# Minibinder design against a polymerase beta nucleotidyltransferase domain-containing protein

Target sequence, possibly one domain of the protein: MTCDSRVQPLLRNIVEQAKGDATILAVMLFGSTARGEQHPDSDVDICLVLEPGTYAPEVLMDTRLGYLAAFPADIQIFQQLPIYIRQRVLKEGKVLWCRDEDALYDLAWRTVQAFDDFKPLYDRYLDEVARDRP

Starting minibinder, 71 residues: SSSMSAEELEAEKQRIVRQLRKFFGVPEDEPFEFNEETIERLEKKAEEEPYDFLIRVALKFAKKLLKALKQ

Modelled complex:
């Protein structure tokens, strides 16, 4: 028996639950499993991308905890992540399933633009902090 | 409304071009012609590379903008 025989049913089951949850736009695989570098001790890293919208923090947490309770996987909510982690998930991850491809592409594009706006400002801030130190 | 002004279209074009330059390694001092021929050439180049979701996203928006600019 290989690790693949346990991982594929897990991924399928997560996707099937997400299909039944109208707030979920996409399921993305990331981390070592997405890179094909999984080890027997590696966690499966899943990022749930919710439909665009404004969510109370407790709604996001309840969604995340529901999946954590149901599946032996590391579950993250895209909308809870800092912008540079969101960009990394999109860059390095694999889309396992998506409810609306146009909506996902729109969200991904906006995320990339927000990251590009953020990175130069953050880099300049770090430069200024370094210069201000004695 | 949903329609974009000429200024908004130009700004969006510059954002798309900036991303495509980054993804394909096109230096700032090298000309980048934003037209169908260029975008098709980049699509062919992208098929020679490993899968990259963000490159596909950028090219999709480039093609949508080219359509909008023809109006």
């Amino acid at each position: 028996m290989t690790c693949d025989s346990r991982v594929q049913p897990l991924l399928r089951n997560i996707v099937e639950q997400a299909k039944g949850d109208a707030t979920i736009l996409a399921v993305m695989l990331f981390g070592s499993t997405a890179r094909g570098e999984q080890h027997p001790d590696s966690d499966v890293d899943i990022c749930l991308v919710l439909e665009p919208g404004t969510y109370a923090p407790e709604v996001l947490m309840d969604t995340r905890l529901g999946y954590l309770a149901a599946f032996p996987a590391d579950i993250q909510i895209f909308q809870q992540l800092p912008i540079y982690i969101r960009q990394r998930v999109l860059k390095e991850g694999k889309v396992l399933w998506c409810r609306d491809e146009d909506a996902l592409y729109d969200l991904a594009w906006r995320t990339v633009q927000a990251f590009d706006d953020f990175k130069p400002l953050y880099d300049r801030y770090l430069d200024e902090v370094a210069r201000d130190r004695p | 409304s949903s329609s974009m002004s000429a200024e908004e279209l130009e700004a969006e074009k510059q954002r798309i071009v900036r991303q495509l330059r980054k993804f394909f390694g096109v230096p700032e001092d090298e000309p980048f012609e934003f037209n169908e021929e260029t975008i098709e050439r980049l699509e062919k180049k992208a098929e020679e590379e490993p899968y990259d979701f963000l490159i596909r996203v950028a090219l999709k928006f480039a093609k949508k903008l080219l359509k909008a600019l023809k109006q």

The site was a mostly helical surface of the target. From binder helix 3, F53 and L54 lay by target L90, while V57, K60 and F61 ran alongside target Y105. Binder helix 1 faced target W109, V112, Q113 and D116.

All structures and outcomes here came from computation, and no affinity was measured. Each design was made from the incumbent, the best design so far, and compared with it.

## 1. Positions 12 and 16

Changing E to I at position 12 and I to M at position 16, both in helix 1, gave a poorer predicted binder. E12 had hydrogen-bonded to target W109, and I16 had rested against it. The new design could not be placed reliably on the target. An isoleucine side chain cannot form that hydrogen bond, but either change could have been responsible.

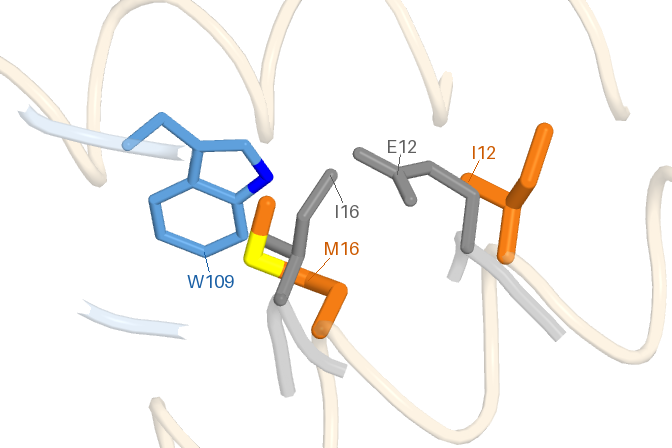
E to I at position 12 and I to M at position 16 beside target W109, with old side chains gray, new ones orange and target residues blue. The close-ups each come from a single predicted structure, whose polar contacts are dashed; the text goes by what most predictions agree on, which may be fewer bonds.

## 2. Positions 19 and 61

With Q to L at position 19 and F to K at position 61, the design was less likely to bind, by the model. Q19 had touched target W109 and V112 and hydrogen-bonded to D116, while F61 had covered target Y105, D106 and W109. No trustworthy complex emerged. Losing the amide, putting a charge among aromatic rings, or both may have hurt.

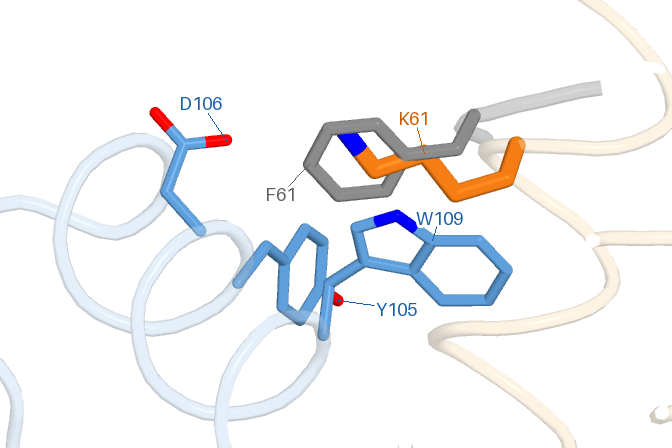
F to K at position 61, with target Y105, D106 and W109.

## 3. Position 60

K to Y at position 60 made a better predicted binder, which became the incumbent. The lysine had formed a salt bridge with target D102 and leaned on Y105. The tyrosine hydrogen-bonded to D102 and packed against both residues, and binder R18 gained a hydrogen bond to target Q113. The ring may have helped by adding contact surface while its hydroxyl kept a polar link.

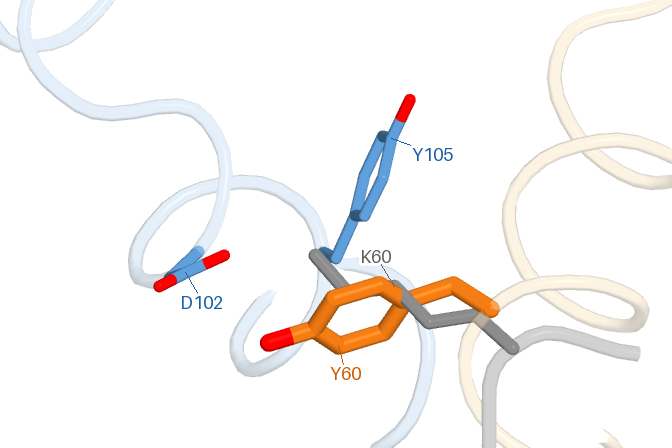
K to Y at position 60, with target D102 and Y105.

## 4. Position 57

V to I at position 57 left the design much less likely to bind, by the model. Like valine, isoleucine touched target Y105, A108 and W109. However, binder L54 lost target V112, and binder R18 lost its bonds to target Q113 and D116. The extra carbon may have overfilled a tight space and shifted both helices.

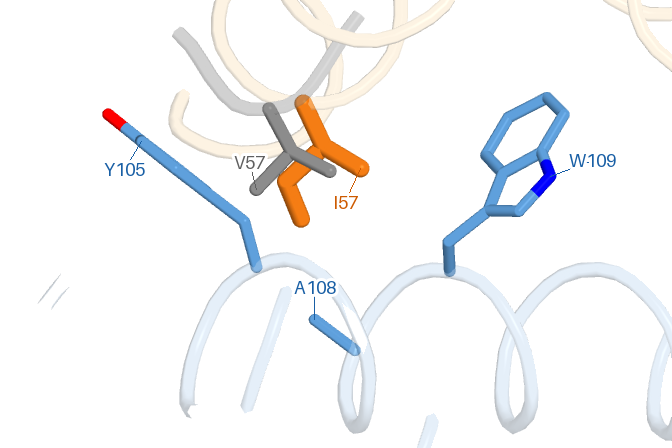
V to I at position 57, with target Y105, A108 and W109.

## 5. Position 54

L to F at position 54 produced a much poorer predicted binder. The leucine had nestled among target L90, K91 and V112, whereas the new design had no dependable placement. Both side chains are hydrophobic, so the likely problem was the ring's size or rigid shape.

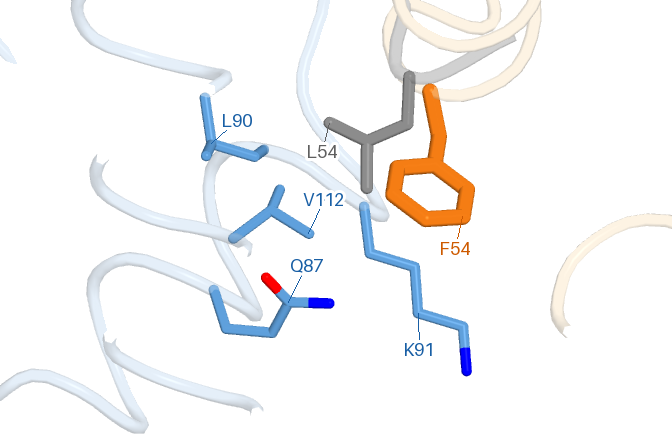
L to F at position 54, with target Q87, L90, K91 and V112.

## 6. Position 53

After F to V at position 53, the model rated binding far less likely. F53 had filled a largely hydrophobic pocket lined by target L90, V95, L104, Y105 and A108. The new complex was too uncertain to interpret, but valine was probably too short to fill that space.

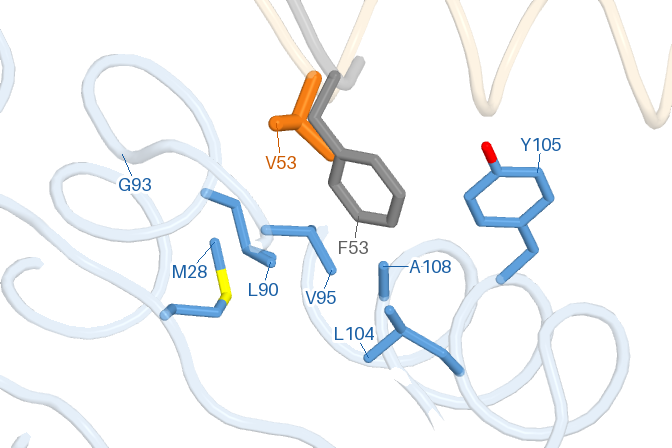
F to V at position 53, with target residues including L90, V95, L104, Y105 and A108.

## 7. Position 64

K to R at position 64 left predicted binding about the same, and the incumbent stayed. K64, on helix 3, had no consistent partner, and arginine only grazed target D106. Binder F53 lost target A108 and binder V57 lost target Y105 at no evident cost. Swapping similar charges at the rim seemed to matter little.

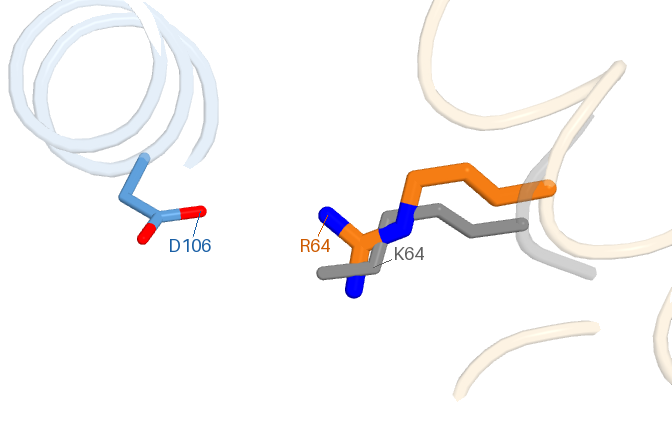
K to R at position 64, with target D106.

## 8. Position 57

Changing V to Q at position 57 yielded a poorer predicted binder. Glutamine kept target A108 but lost Y105 and W109. Binder F53 gained a backbone hydrogen bond to target L90, among other shifts, while binder E12 and R18 lost their bonds to target W109 and D116, respectively. A longer, polar side chain apparently suited the space between the rings less well.

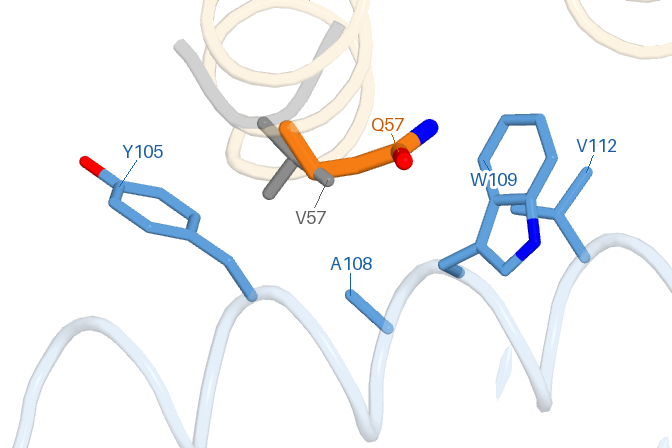
V to Q at position 57, with target Y105, A108, W109 and V112.

## 9. Positions 56 and 57

Together, R to E at position 56 and V to I at position 57 made binding less likely, by the model. Position 56 only brushed target Y105 before and after. I57 held target A108 and W109 but not Y105, and binder F53 and L54 lost some packing, again suggesting crowding. The setback was smaller than with isoleucine alone, for reasons the contacts did not reveal.

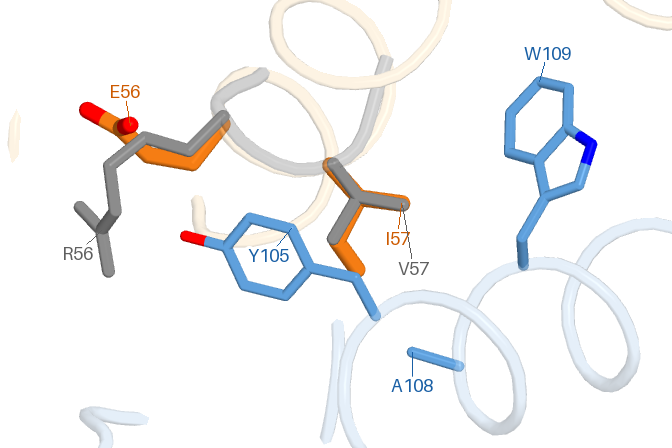
R to E at position 56 and V to I at position 57, with target Y105, A108 and W109.

## 10. Positions 51 and 60

Y to N at position 51 and Y to R at position 60 gave a better predicted binder, and both were carried forward. Y51, in a loop, had rested on target K94, while N51 only skimmed G93 and K94. R60 kept the tyrosine's packing against target D102 and Y105 and replaced its hydrogen bond to D102 with a salt bridge. Arginine's flat, charged end plausibly suited an acid beside a ring, though neither change was tested alone.

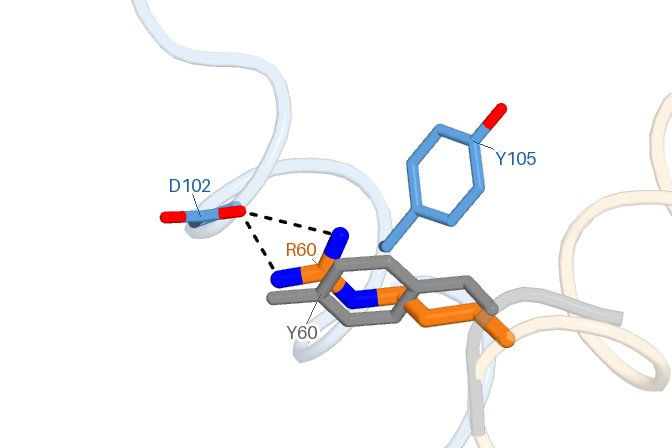
Y to R at position 60, with target D102 and Y105.

## 11. Positions 22 and 61

The design with K to H at position 22 and F to Y at position 61 was a much poorer predicted binder. Histidine, shorter and mostly uncharged, lost the lysine's salt bridge to target D116. Y61 hydrogen-bonded to target D106 and kept W109, but gave up packing against Y105. Either loss could have outweighed the new bond.

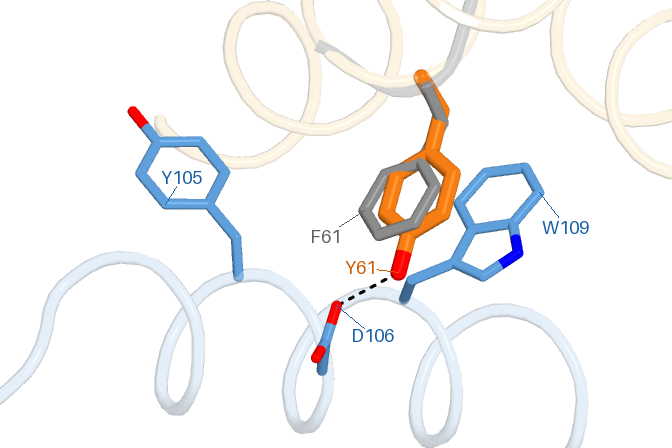
F to Y at position 61, with target Y105, D106 and W109.

## 12. Positions 12 and 22

E to Q at position 12 with K to R at position 22 lowered the modelled likelihood of binding. Q12 preserved the hydrogen bond to target W109, and R22 the salt bridge to target D116. Between them, binder R15 gained bonds to target Q113 and D117, while binder R18 lost its hold on target Q113 and D116. That may have been an unfavorable trade.

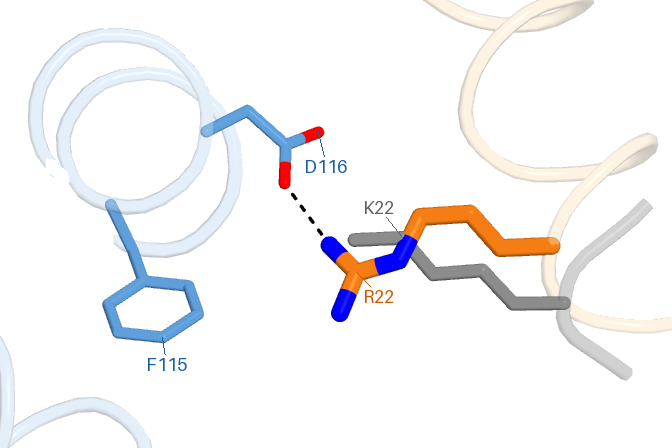
K to R at position 22, with target F115 and D116.

## 13. Positions 15 and 57

Combining R to T at position 15 with V to Y at position 57 gave a far poorer predicted binder. R15 had lain against target Q113, and V57 against target Y105, A108 and W109. The model settled on no reliable arrangement. Tyrosine was probably too bulky where even isoleucine had fared badly, though losing R15 may also have contributed.

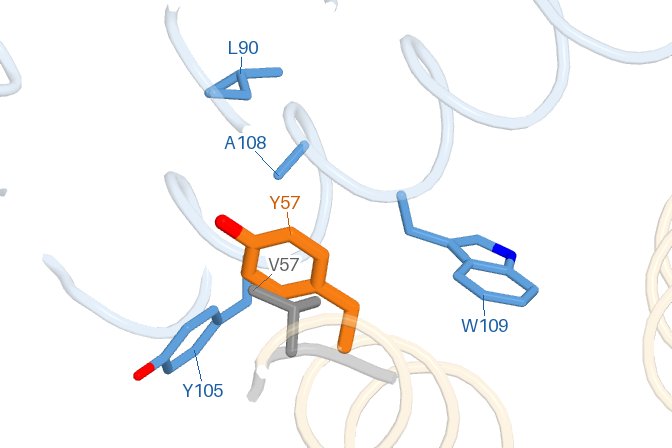
V to Y at position 57, with target L90, Y105, A108 and W109.

## 14. Position 60

With R to L at position 60, the design was much less likely to bind, by the model. Leucine still reached target Y105 but lost both the packing and the salt bridge with D102. Lysine, tyrosine and arginine had all offered that acid a polar partner, so hydrophobic contact alone appeared insufficient here.

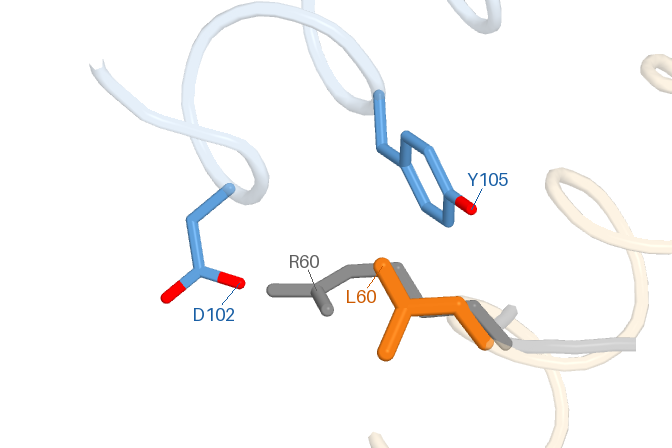
R to L at position 60, with target D102 and Y105.

## 15. Positions 19 and 61

Q to Y at position 19 and F to I at position 61 gave a comparable predicted binder, and neither was kept. Y19 stayed on target W109 and V112 without the hydrogen bond to D116, and I61 retained only target W109. Binder R18 lost target Q113 and D116, while binder K64 gained a salt bridge to target D106, which perhaps offset the losses.

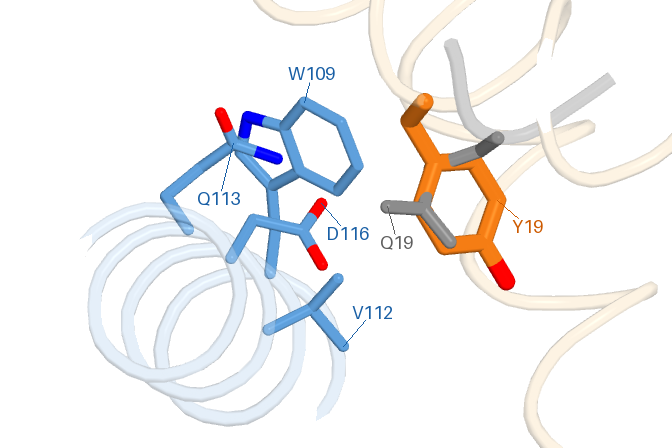
Q to Y at position 19, with target W109, V112, Q113 and D116.

## 16. Position 15

R to A at position 15 resulted in a much poorer predicted binder. Arginine had packed against target Q113, whereas alanine scarcely reached it or W109. Binder R18 also stopped packing against target D116. The long side chain may have helped seat helix 1.

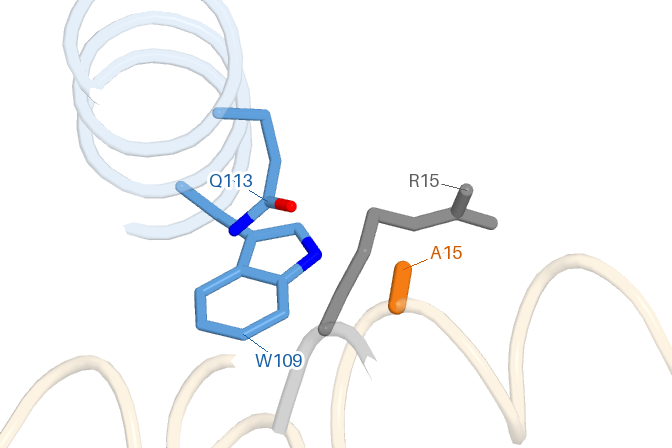
R to A at position 15, with target W109 and Q113.

## 17. Positions 53 and 56

F to Q at position 53 and R to E at position 56 made binding far less likely, by the model. Q53 gave up the phenylalanine's pocket contacts and hydrogen-bonded to the target backbone at L90, K91 and G93. E56 hardly met target Y105, where R56 had packed. Emptying the hydrophobic pocket was a plausible cause, consistent with design 6, but the changes were not separated.

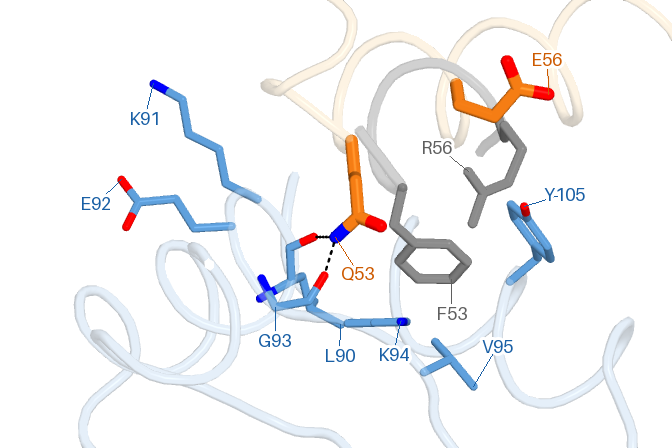
F to Q at position 53 and R to E at position 56, with target L90 through V95 and Y105.

## 18. Position 15

Changing R to I at position 15 gave a far poorer predicted binder. Isoleucine kept contact with target Q113 and added W109, but binder E12 lost its hydrogen bond to W109 and binder R18 its packing against target D116. Taken with the alanine result, this suggested that arginine's reach or charge mattered near this acidic stretch of the target.

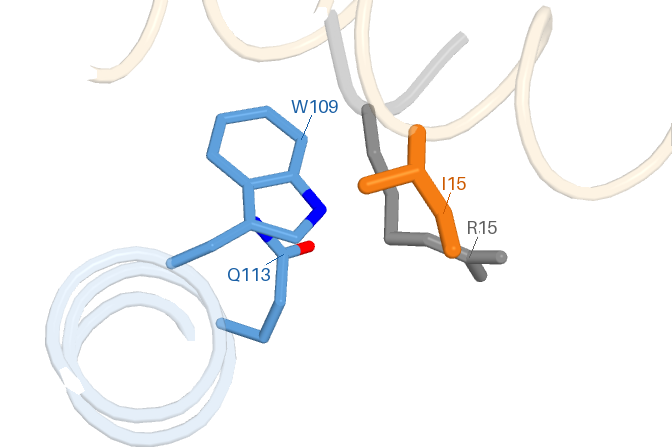
R to I at position 15, with target W109 and Q113.

## 19. Position 16

I to V at position 16 made the design more likely to bind, by the model, and it became the incumbent. Both side chains rested against target W109, so the contacts did not explain the gain. The smaller valine may simply have fitted the indole ring more comfortably.

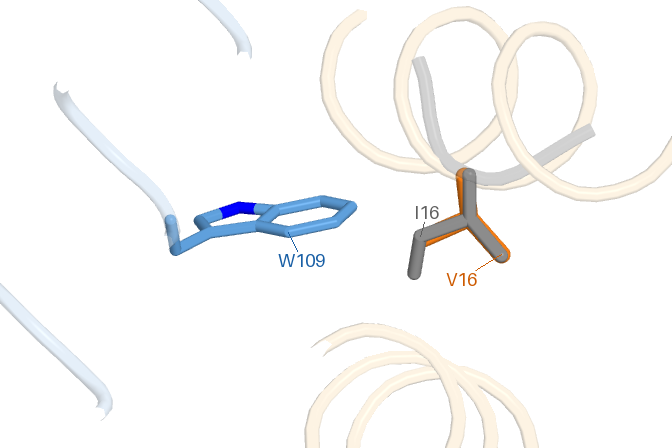
I to V at position 16, with target W109.

## The final design and what the predictions favored

Design 19 was the best overall, a far better predicted binder than the start, with a confidently modelled interface. Its net changes were I to V at position 16, Y to N at position 51 and, by way of tyrosine, K to R at position 60.

Final sequence: SSSMSAEELEAEKQRVVRQLRKFFGVPEDEPFEFNEETIERLEKKAEEEPNDFLIRVALRFAKKLLKALKQ

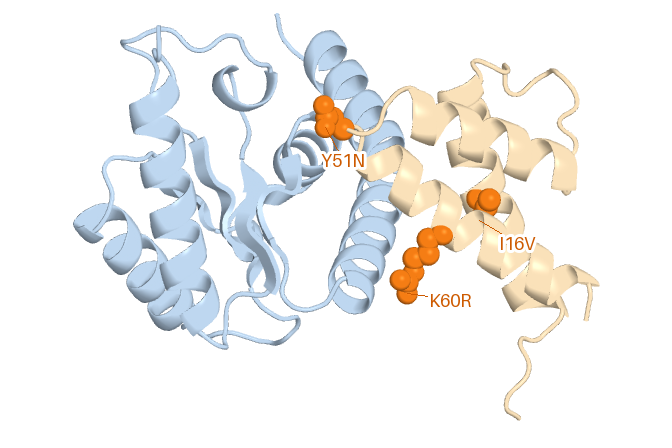
The whole final complex, with the target pale blue, the binder pale orange and side chains that differ from the start as orange spheres.

On binder helix 3, the predictions favored a closely fitted hydrophobic core: aromatic F53 in the pocket by target L90 and V95, aliphatic L54 beside it, and small V57 against target Y105, A108 and W109. Binder F61 also covered those rings, though isoleucine was tolerated there alongside Y19. Position 60 did best with a long side chain able to bond to target D102 while lying on Y105.

On binder helix 1, they favored compact V16 and hydrogen-bonding E12 at target W109, followed by long polar or basic residues (R15, R18, Q19 and K22) facing target Q113, D116 and D117. Support for binder positions 12, 19, 22, 51 and 61 was less direct because they changed only in pairs, and R18 was never varied.

The predictions argued against a small or polar residue at position 53, phenylalanine at 54, side chains larger than valine at 57, and aliphatic replacements for the arginines at 15 and 60.